# A nanobody interface with a Comamonas phage tail assembly protein

The starting design is a nanobody that lays its three CDR loops across a largely helical surface of its target, a phage tail assembly protein from Comamonas.

Target sequence: MRVQDSDTQDTTTQAIDSAQSAAAQDDKIRTVTLEEPITRPSGQKIEVITIRKPMGGALRRVTLSDLLSLNTDALQTVLPRVTEPVLVKPDFDLIDPVDLVKLGTELVSFFVPKKERS

Starting design: QVQLVESGGGSVQPGESLRLSCQASGRSVIFPFMAWYRQAPGKQRELVARITFAGTIKYGDSAWGRFTISRDNTRNTVYLQMTSLNVEDTAVYYCNGQGFNLGGGGEIYDYWGRGTQVTVSS

Predicted starting complex, target first:
Amino acid sequence: MRVQDSDTQDTTTQAIDSAQSAAAQDDKIRTVTLEEPITRPSGQKIEVITIRKPMGGALRRVTLSDLLSLNTDALQTVLPRVTEPVLVKPDFDLIDPVDLVKLGTELVSFFVPKKERS
Amino acid sequence: QVQLVESGGGSVQPGESLRLSCQASGRSVIFPFMAWYRQAPGKQRELVARITFAGTIKYGDSAWGRFTISRDNTRNTVYLQMTSLNVEDTAVYYCNGQGFNLGGGGEIYDYWGRGTQVTVSS
Repeated sequence: MRVQDSDTQDTTTQAIDSAQSAAAQDDKIRTVTLEEPITRPSGQKIEVITIRKPMGGALRRVTLSDLLSLNTDALQTVLPRVTEPVLVKPDFDLIDPVDLVKLGTELVSFFVPKKERS
Repeated sequence: QVQLVESGGGSVQPGESLRLSCQASGRSVIFPFMAWYRQAPGKQRELVARITFAGTIKYGDSAWGRFTISRDNTRNTVYLQMTSLNVEDTAVYYCNGQGFNLGGGGEIYDYWGRGTQVTVSS
């Protein structure tokens, strides 16, 4: 990614596309751009969140049914275990509902069985 | 009762473009994945492209550099922009969605459209 930036590094479109393309090549990573960036009380602004594939320990105390219901408590339990930057409890008070659905649905994408050729 | 309905197929000449659309109907269905597959006569169905809810994309080998998938989550619609078409792209193109119902039984269901024919010939 960064080696190719010499041609397009002064545009926002290039930086976003390159970061998303790199994440998309790893089937264990999802990248979510928030519709409404959040600003922590510290002034830190969070615009993009990376979600890692949850391994078994990340799902402790949460069922697939809870996640498929986009249950808020379940999402607030799992997302801190798998996000970068790490989401913490106060962040969930700031996240737009559209973005919470986006994060939750992207997390669920890891549970969809891979399709075989027919 | 979720239905996937494809549109935009047709006959074109080599080098031309087509845009396929697929709209999902049904209340409270969310699709972590939507995808396009294709099947040419006598061949196995193959992935053309898939896209997650947040926009993470994987292209199949046949789509290399020529096809673009996108989706509109507010309309439950997925698109396939195909450019530089050649005769080997002739196939039935199927919309696929893997989705779940809010308030449902906690299962992910696999939905397929009926397909739309794309024919590339001179």

Numbering is sequential along each chain. CDR1 rests on the target helix bearing Thr105 and Ser109, while CDR2 reaches between that helix and the strand bearing target Arg30. CDR3 covers a hydrophobic patch formed by target Leu68, Leu70, Val108 and Val112, and joins the framework around target Lys115.

All structures and binding effects here are computed from modelled complexes rather than measured. Each mutant carries replacements in the binder and is compared with the template, the best design up to that point.

## The loops along the target helix

Changing phenylalanine 53 to threonine, alanine 54 to asparagine and leucine 102 to serine is predicted to be severely damaging. In the template, binder Phe53 and Ala54 lie against the helix at target Lys102, and binder Leu102 meets target Leu70. The mutant cannot be placed reliably, perhaps because polar groups replace nonpolar packing surfaces.

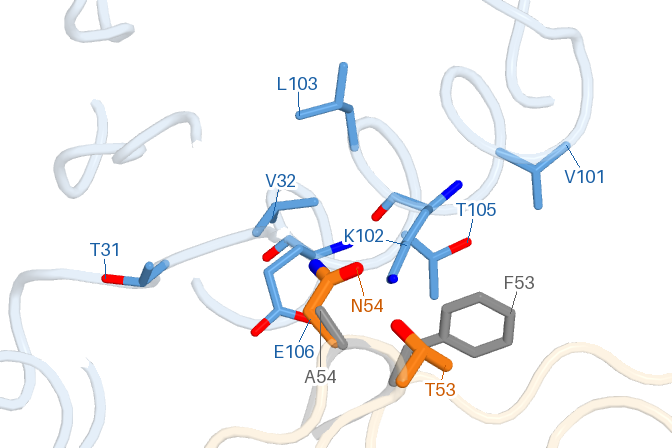
Alanine 54 to asparagine and phenylalanine 53 to threonine are laid onto the template's pose near target Lys102, Thr105 and Glu106, with old side chains gray, new ones orange and target residues blue. Each close-up shows one of several predicted models, with close polar atoms joined by dashes; the text goes by what most predictions agree on, which may be fewer bonds.

A mutant with alanine 54 to isoleucine, leucine 102 to isoleucine and isoleucine 108 to tyrosine comes out far behind in the prediction. Its position on the target is uncertain. The backbone of binder Ala54 hydrogen-bonds to target Glu106, an approach that may leave little room for a branched side chain, although the CDR3 replacements could also be responsible.

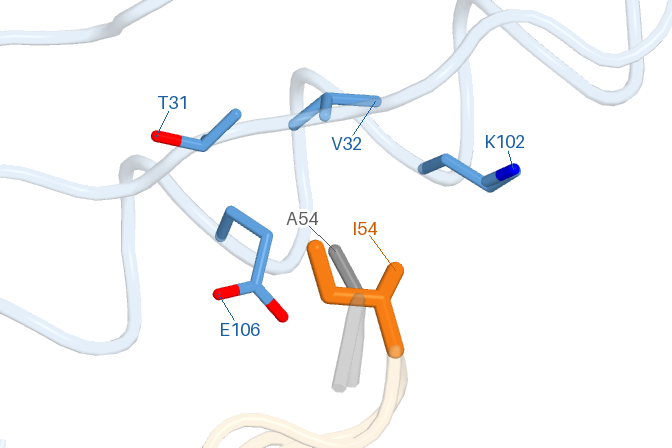
Alanine 54 to isoleucine is shown beside target Val32, Lys102 and Glu106.

Proline 32 to valine, phenylalanine 33 to serine and phenylalanine 53 to threonine are together predicted to be very damaging. The original rings cover the target from Lys102 to Val112. No dependable complex emerges without them, plausibly because so much packing surface goes at once.

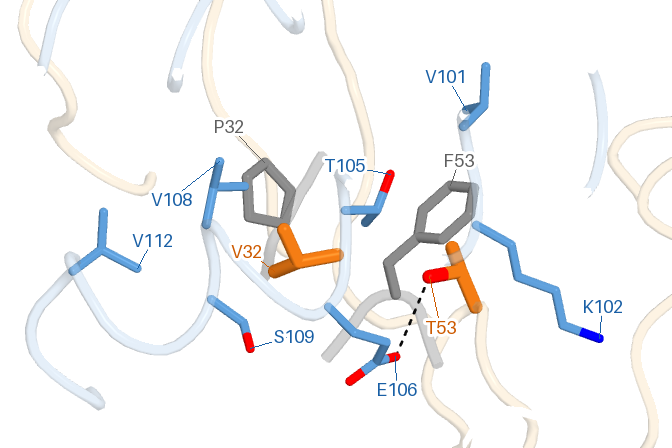
Proline 32 to valine and phenylalanine 53 to threonine appear along target Lys102, Thr105, Val108 and Ser109.

## The target strand and its surroundings

With threonine 56 to asparagine, glutamine 98 to asparagine and phenylalanine 100 to leucine, the mutant comes out ahead in the prediction. Binder Thr56 only rests against target Arg30, whereas asparagine adds hydrogen bonds to target Thr31, including its backbone, and Glu106. An amide both donates and accepts, which probably suits it to bridging strand and helix.

Binder Asn98 keeps target Val112 but releases Lys115, and binder Leu100 keeps target Leu70 and Val108 but releases Leu68. Framework Arg45 and Leu47 gain backbone hydrogen bonds to target Ser118 and Glu116 in the C-terminal tail. The contributions are not separated, and all three replacements enter the template.

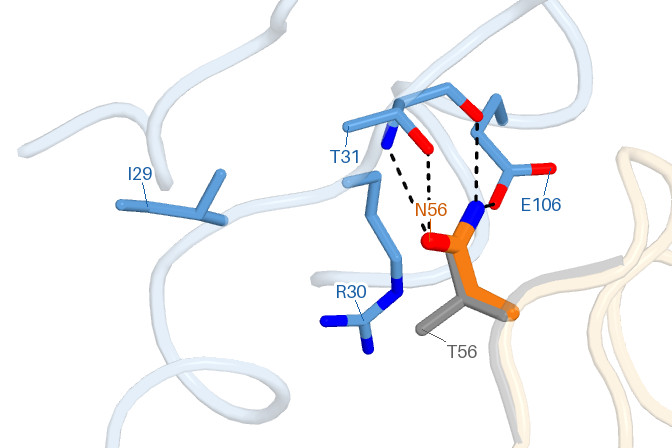
Threonine 56 to asparagine is shown near target Arg30, Thr31 and Glu106, with the old binder laid onto the new pose.

Combining asparagine 56 to serine, lysine 58 to isoleucine and glycine 106 to serine is predicted to be highly damaging. The mutant lacks both the bridging amide and the charge that pairs binder Lys58 with target Glu116. Either loss might explain why it finds no convincing placement.

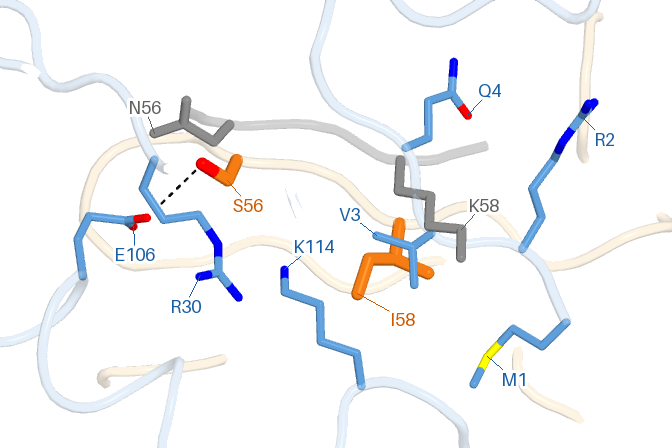
Lysine 58 to isoleucine and asparagine 56 to serine are drawn with target Arg30, Glu106 and Lys114.

Isoleucine 30 to leucine, asparagine 56 to serine and glycine 99 to alanine leave the mutant far behind in the prediction. Binder Leu30 still meets target Thr105, and binder position 99 has no lasting contact in either form. The shorter serine reaches target Glu106 but not Thr31, a likely cost, and backbone hydrogen bonds to the target's tail also disappear.

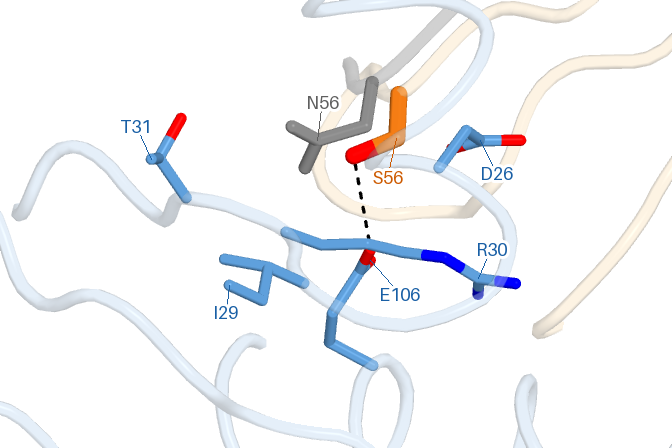
Asparagine 56 to serine appears beside target Arg30, Thr31 and Glu106.

Serine 28 to aspartate, isoleucine 30 to leucine and asparagine 56 to threonine are predicted to be strongly damaging as a set. Binder position 28 stays off the interface, and the leucine preserves packing with target Thr105. The restored threonine touches target Arg30 without any of the asparagine's hydrogen bonds, which again suggests that the amide matters.

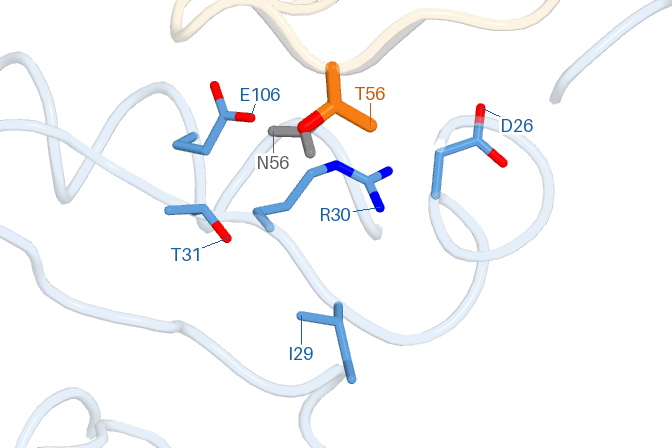
Asparagine 56 to threonine is shown near target Arg30, Thr31 and Glu106, with the old binder laid onto the new pose.

Pairing isoleucine 30 to leucine with phenylalanine 53 to tyrosine is predicted to be tolerated, with no clear gain. Tyrosine retains the ring's packing against target Lys102 and Thr105 and adds a backbone hydrogen bond to target Glu106. The leucine only grazes the target, however, and framework Tyr37 loses its packing with target Lys115. The template is unchanged.

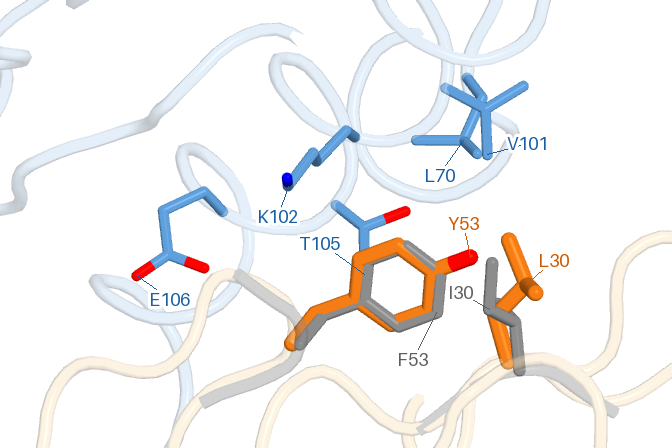
Phenylalanine 53 to tyrosine and isoleucine 30 to leucine are drawn with target Lys102, Thr105 and Glu106.

The mutant carrying isoleucine 30 to glutamate, asparagine 56 to histidine and aspartate 110 to asparagine falls far behind in the prediction. No trustworthy arrangement is found. Possible causes include a charge where binder Ile30 meets target Thr105, a ring in place of the bridging amide, and loss of the salt bridge from binder Asp110 to target Lys115.

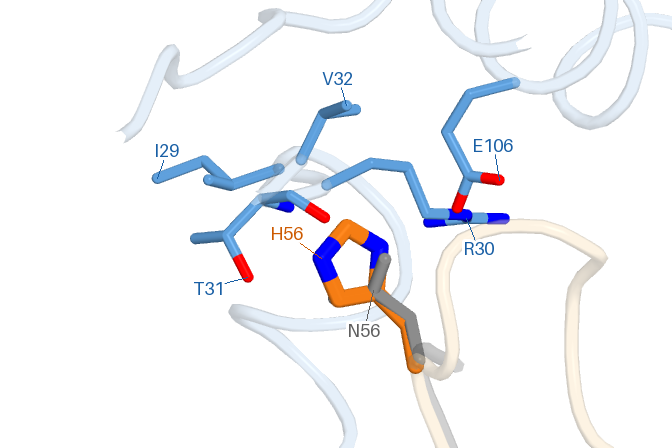
Asparagine 56 to histidine is laid onto the template's pose beside target Arg30, Thr31 and Glu106.

## The hydrophobic patch and CDR2

Leucine 100 to isoleucine with glycine 106 to serine comes out level in the prediction. Isoleucine gives up target Leu70 and Val108 and merely brushes Leu68, while serine adds a hydrogen bond to target Ser65. The two effects may offset each other, and neither replacement is kept.

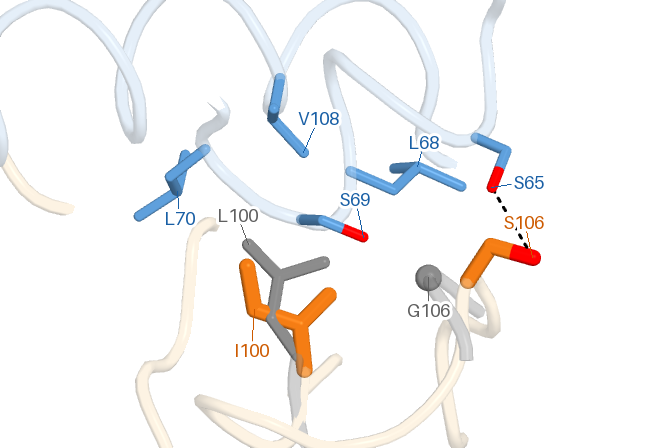
Glycine 106 to serine and leucine 100 to isoleucine appear with target Ser65, Leu68, Leu70 and Val108.

Introducing alanine 54 to serine, leucine 100 to lysine and isoleucine 108 to phenylalanine is predicted to be severely damaging. Serine gains a hydrogen bond to target Glu106 but loses Lys102, and phenylalanine trades target Phe111 for Val108. Lysine leaves target Leu70 and Val108 for Leu68, and its charge probably suits this nonpolar patch poorly. The binder shifts and loses contacts with the tail.

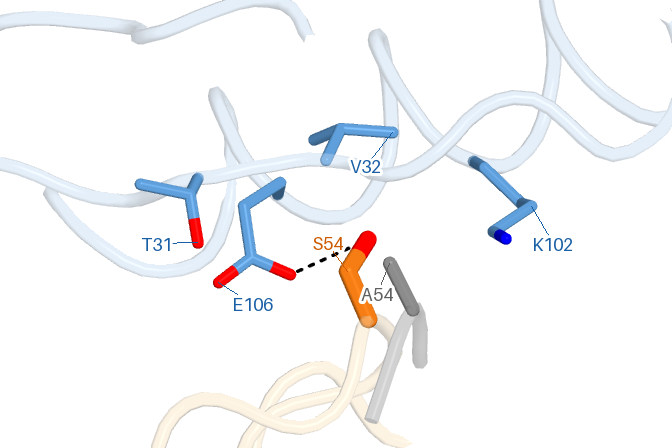
Alanine 54 to serine is shown among target Val32, Lys102 and Glu106.

When asparagine 56 to serine accompanies leucine 100 to isoleucine and glycine 106 to serine, the mutant comes out far behind in the prediction. The latter pair is tolerated on its own, so the comparison isolates binder position 56 in this background. Serine retains a hydrogen bond to target Glu106 but loses Arg30 and Thr31, suggesting that the side chain needs to reach the strand as well as the helix.

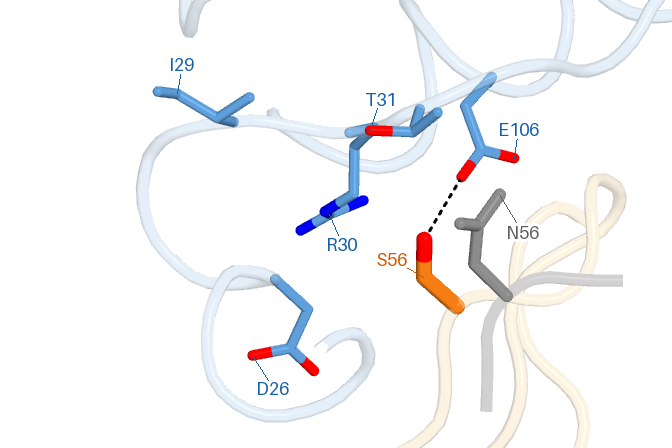
Asparagine 56 to serine is drawn with target Arg30, Thr31 and Glu106.

## CDR1 and the charged rim

Phenylalanine 31 to valine plus arginine 50 to valine is predicted to be very damaging. Binder Phe31 only skims target Thr105, but binder Arg50 forms a salt bridge with target Glu116. Neither valine holds a contact, and the framework's backbone bonds to target Glu116 and Ser118 vanish, making the arginine the likelier source of the loss.

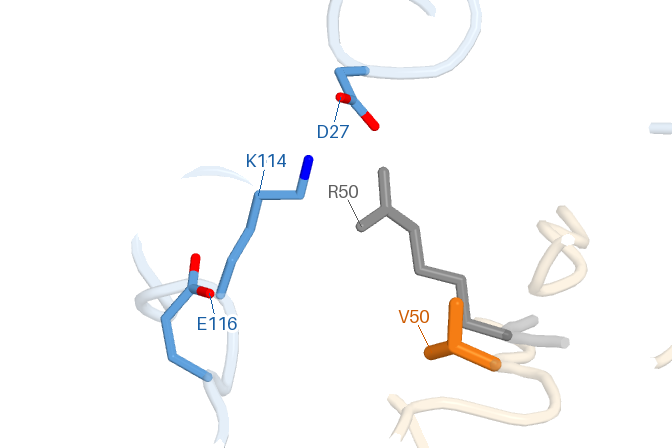
Arginine 50 to valine appears with target Asp27, Lys114 and Glu116.

The prediction puts phenylalanine 33 to leucine with threonine 52 to arginine far behind the template. Leucine loses the ring's contacts with target Ser109 and Val112. Arginine forfeits the threonine's hydrogen bond to target Glu106 and brings a positive charge close to target Arg30, where repulsion may contribute to the binder's shifted position.

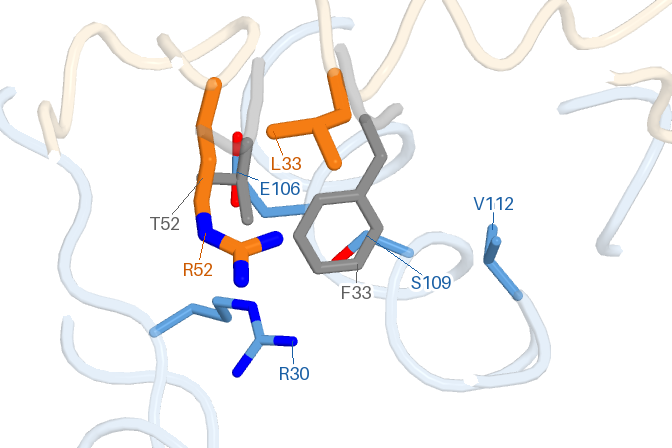
Threonine 52 to arginine and phenylalanine 33 to leucine are shown with target Arg30, Glu106, Ser109 and Val112.

A mutant bearing proline 32 to lysine, arginine 50 to asparagine and isoleucine 108 to glutamate comes out far behind in the prediction. It has no well-defined binding mode. Binder Pro32 normally lies on the helix, and binder Ile108 on target Leu68, Phe111 and Val112. Burying charges at these sites is probably costly, and the arginine's salt bridge is removed too.

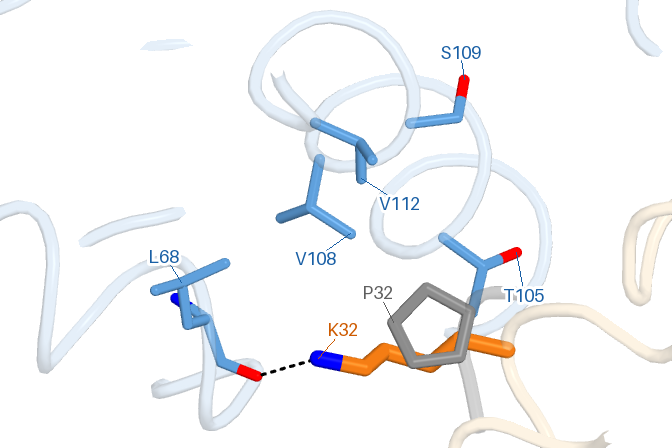
Proline 32 to lysine is drawn beside target Thr105, Val108 and Ser109.

Together, leucine 100 to arginine, glycine 106 to asparagine and aspartate 110 to tyrosine are predicted to be highly damaging. In a shifted complex, arginine hydrogen-bonds to the backbone of target Leu68, asparagine to target Ser65, and tyrosine lies against target Pro113 and Glu116. These gains apparently cannot repay the leucine's hydrophobic packing and the salt bridge to target Lys115.

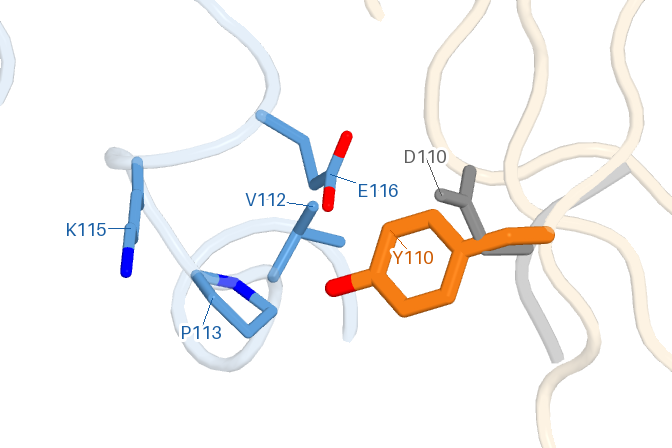
Aspartate 110 to tyrosine appears near target Pro113, Lys115 and Glu116.

## The helix face

Phenylalanine 31 to tyrosine, proline 32 to alanine and leucine 102 to tryptophan are predicted to be tolerated without benefit, and are not retained. The binder moves, tyrosine makes no stable contact, and alanine touches only target Ser109. Tryptophan meets target Val101 instead of Leu70, and several bonds to the tail are lost. The contacts do not readily explain the even result.

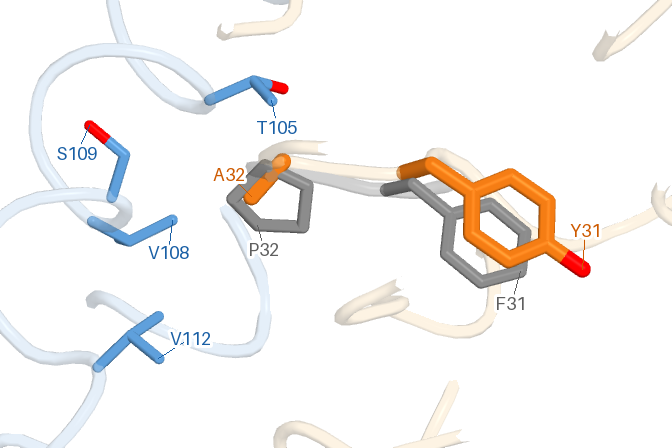
Proline 32 to alanine and phenylalanine 31 to tyrosine are shown with target Thr105, Val108 and Ser109.

With alanine 54 to histidine, asparagine 96 to alanine and leucine 100 to isoleucine, the mutant lands far behind in the prediction. Its placement is unresolved. Histidine may be too large for the space among target Val32, Lys102 and Glu106, and the hydrogen bond from binder Asn96 to target Lys115 is forfeited.

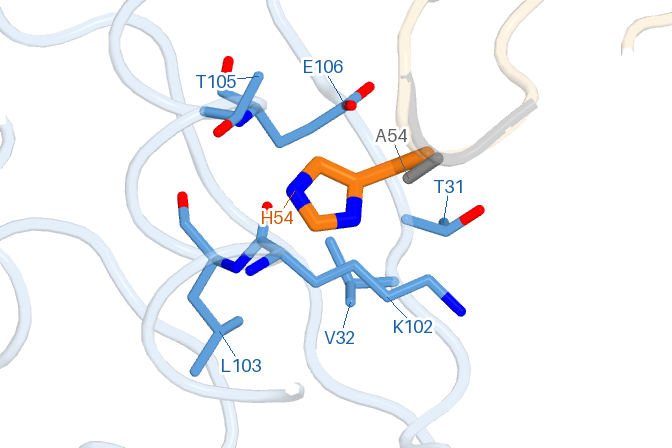
Alanine 54 to histidine is laid onto the template's pose among target Val32, Lys102 and Glu106.

Changing phenylalanine 33 to isoleucine and phenylalanine 53 to tyrosine is predicted to be advantageous. Isoleucine preserves packing with target Ser109 and Val112, while tyrosine keeps target Lys102 and Thr105 and adds a backbone hydrogen bond to Glu106. The complex shifts, so that binder Asn98 and Trp112 engage target Lys115 as some bonds to the tail are lost. The tyrosine brings no net gain alongside binder Leu30, so the benefit may depend on the isoleucine or on the pairing. Both replacements are kept.

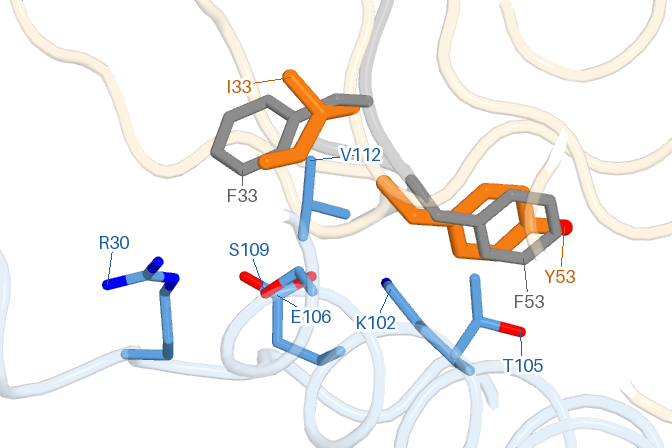
Phenylalanine 53 to tyrosine and phenylalanine 33 to isoleucine appear with target Lys102, Glu106, Ser109 and Val112.

## The whole interface

The best design carries Ile33, Tyr53, Asn56, Asn98 and Leu100. It comes out far ahead of the starting design in the prediction, and its interface is modelled with confidence.

Final design: QVQLVESGGGSVQPGESLRLSCQASGRSVIFPIMAWYRQAPGKQRELVARITYAGNIKYGDSAWGRFTISRDNTRNTVYLQMTSLNVEDTAVYYCNGNGLNLGGGGEIYDYWGRGTQVTVSS

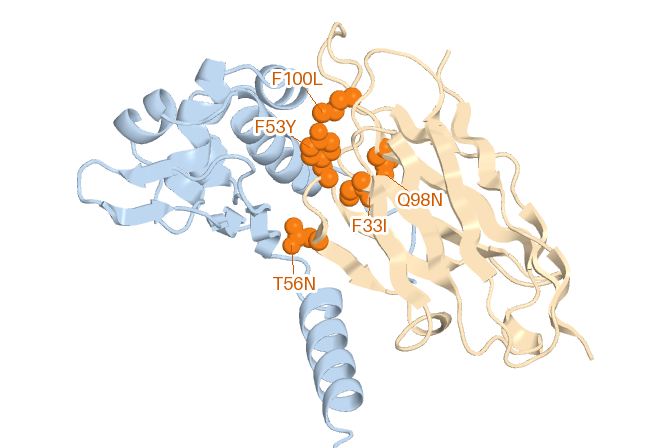
The final complex shows the target in pale blue and the binder in pale orange, with side chains that differ from the start as orange spheres.

The predictions favor a CDR2 that ties the target's strand to its helix. The clearest requirement is binder Asn56, reaching target Thr31 and Glu106. Less direct evidence supports threonine at binder position 52, an aromatic ring at 53 and a small alanine at 54. Nonpolar side chains at binder positions 32, 33, 100 and 108 suit the helix and hydrophobic patch. At the rim, binder Asn96, Asn98 and Asp110 supply polar partners for target Lys115, and binder Arg50 pairs with target Asp27 or Glu116.

The predictions disfavor exchanging the amide at binder position 56, enlarging 54, placing charges on the hydrophobic surfaces, putting arginine at 52 beside target Arg30, and removing the charges at binder positions 50 and 110. Most of these preferences are inferred from replacements made in combination.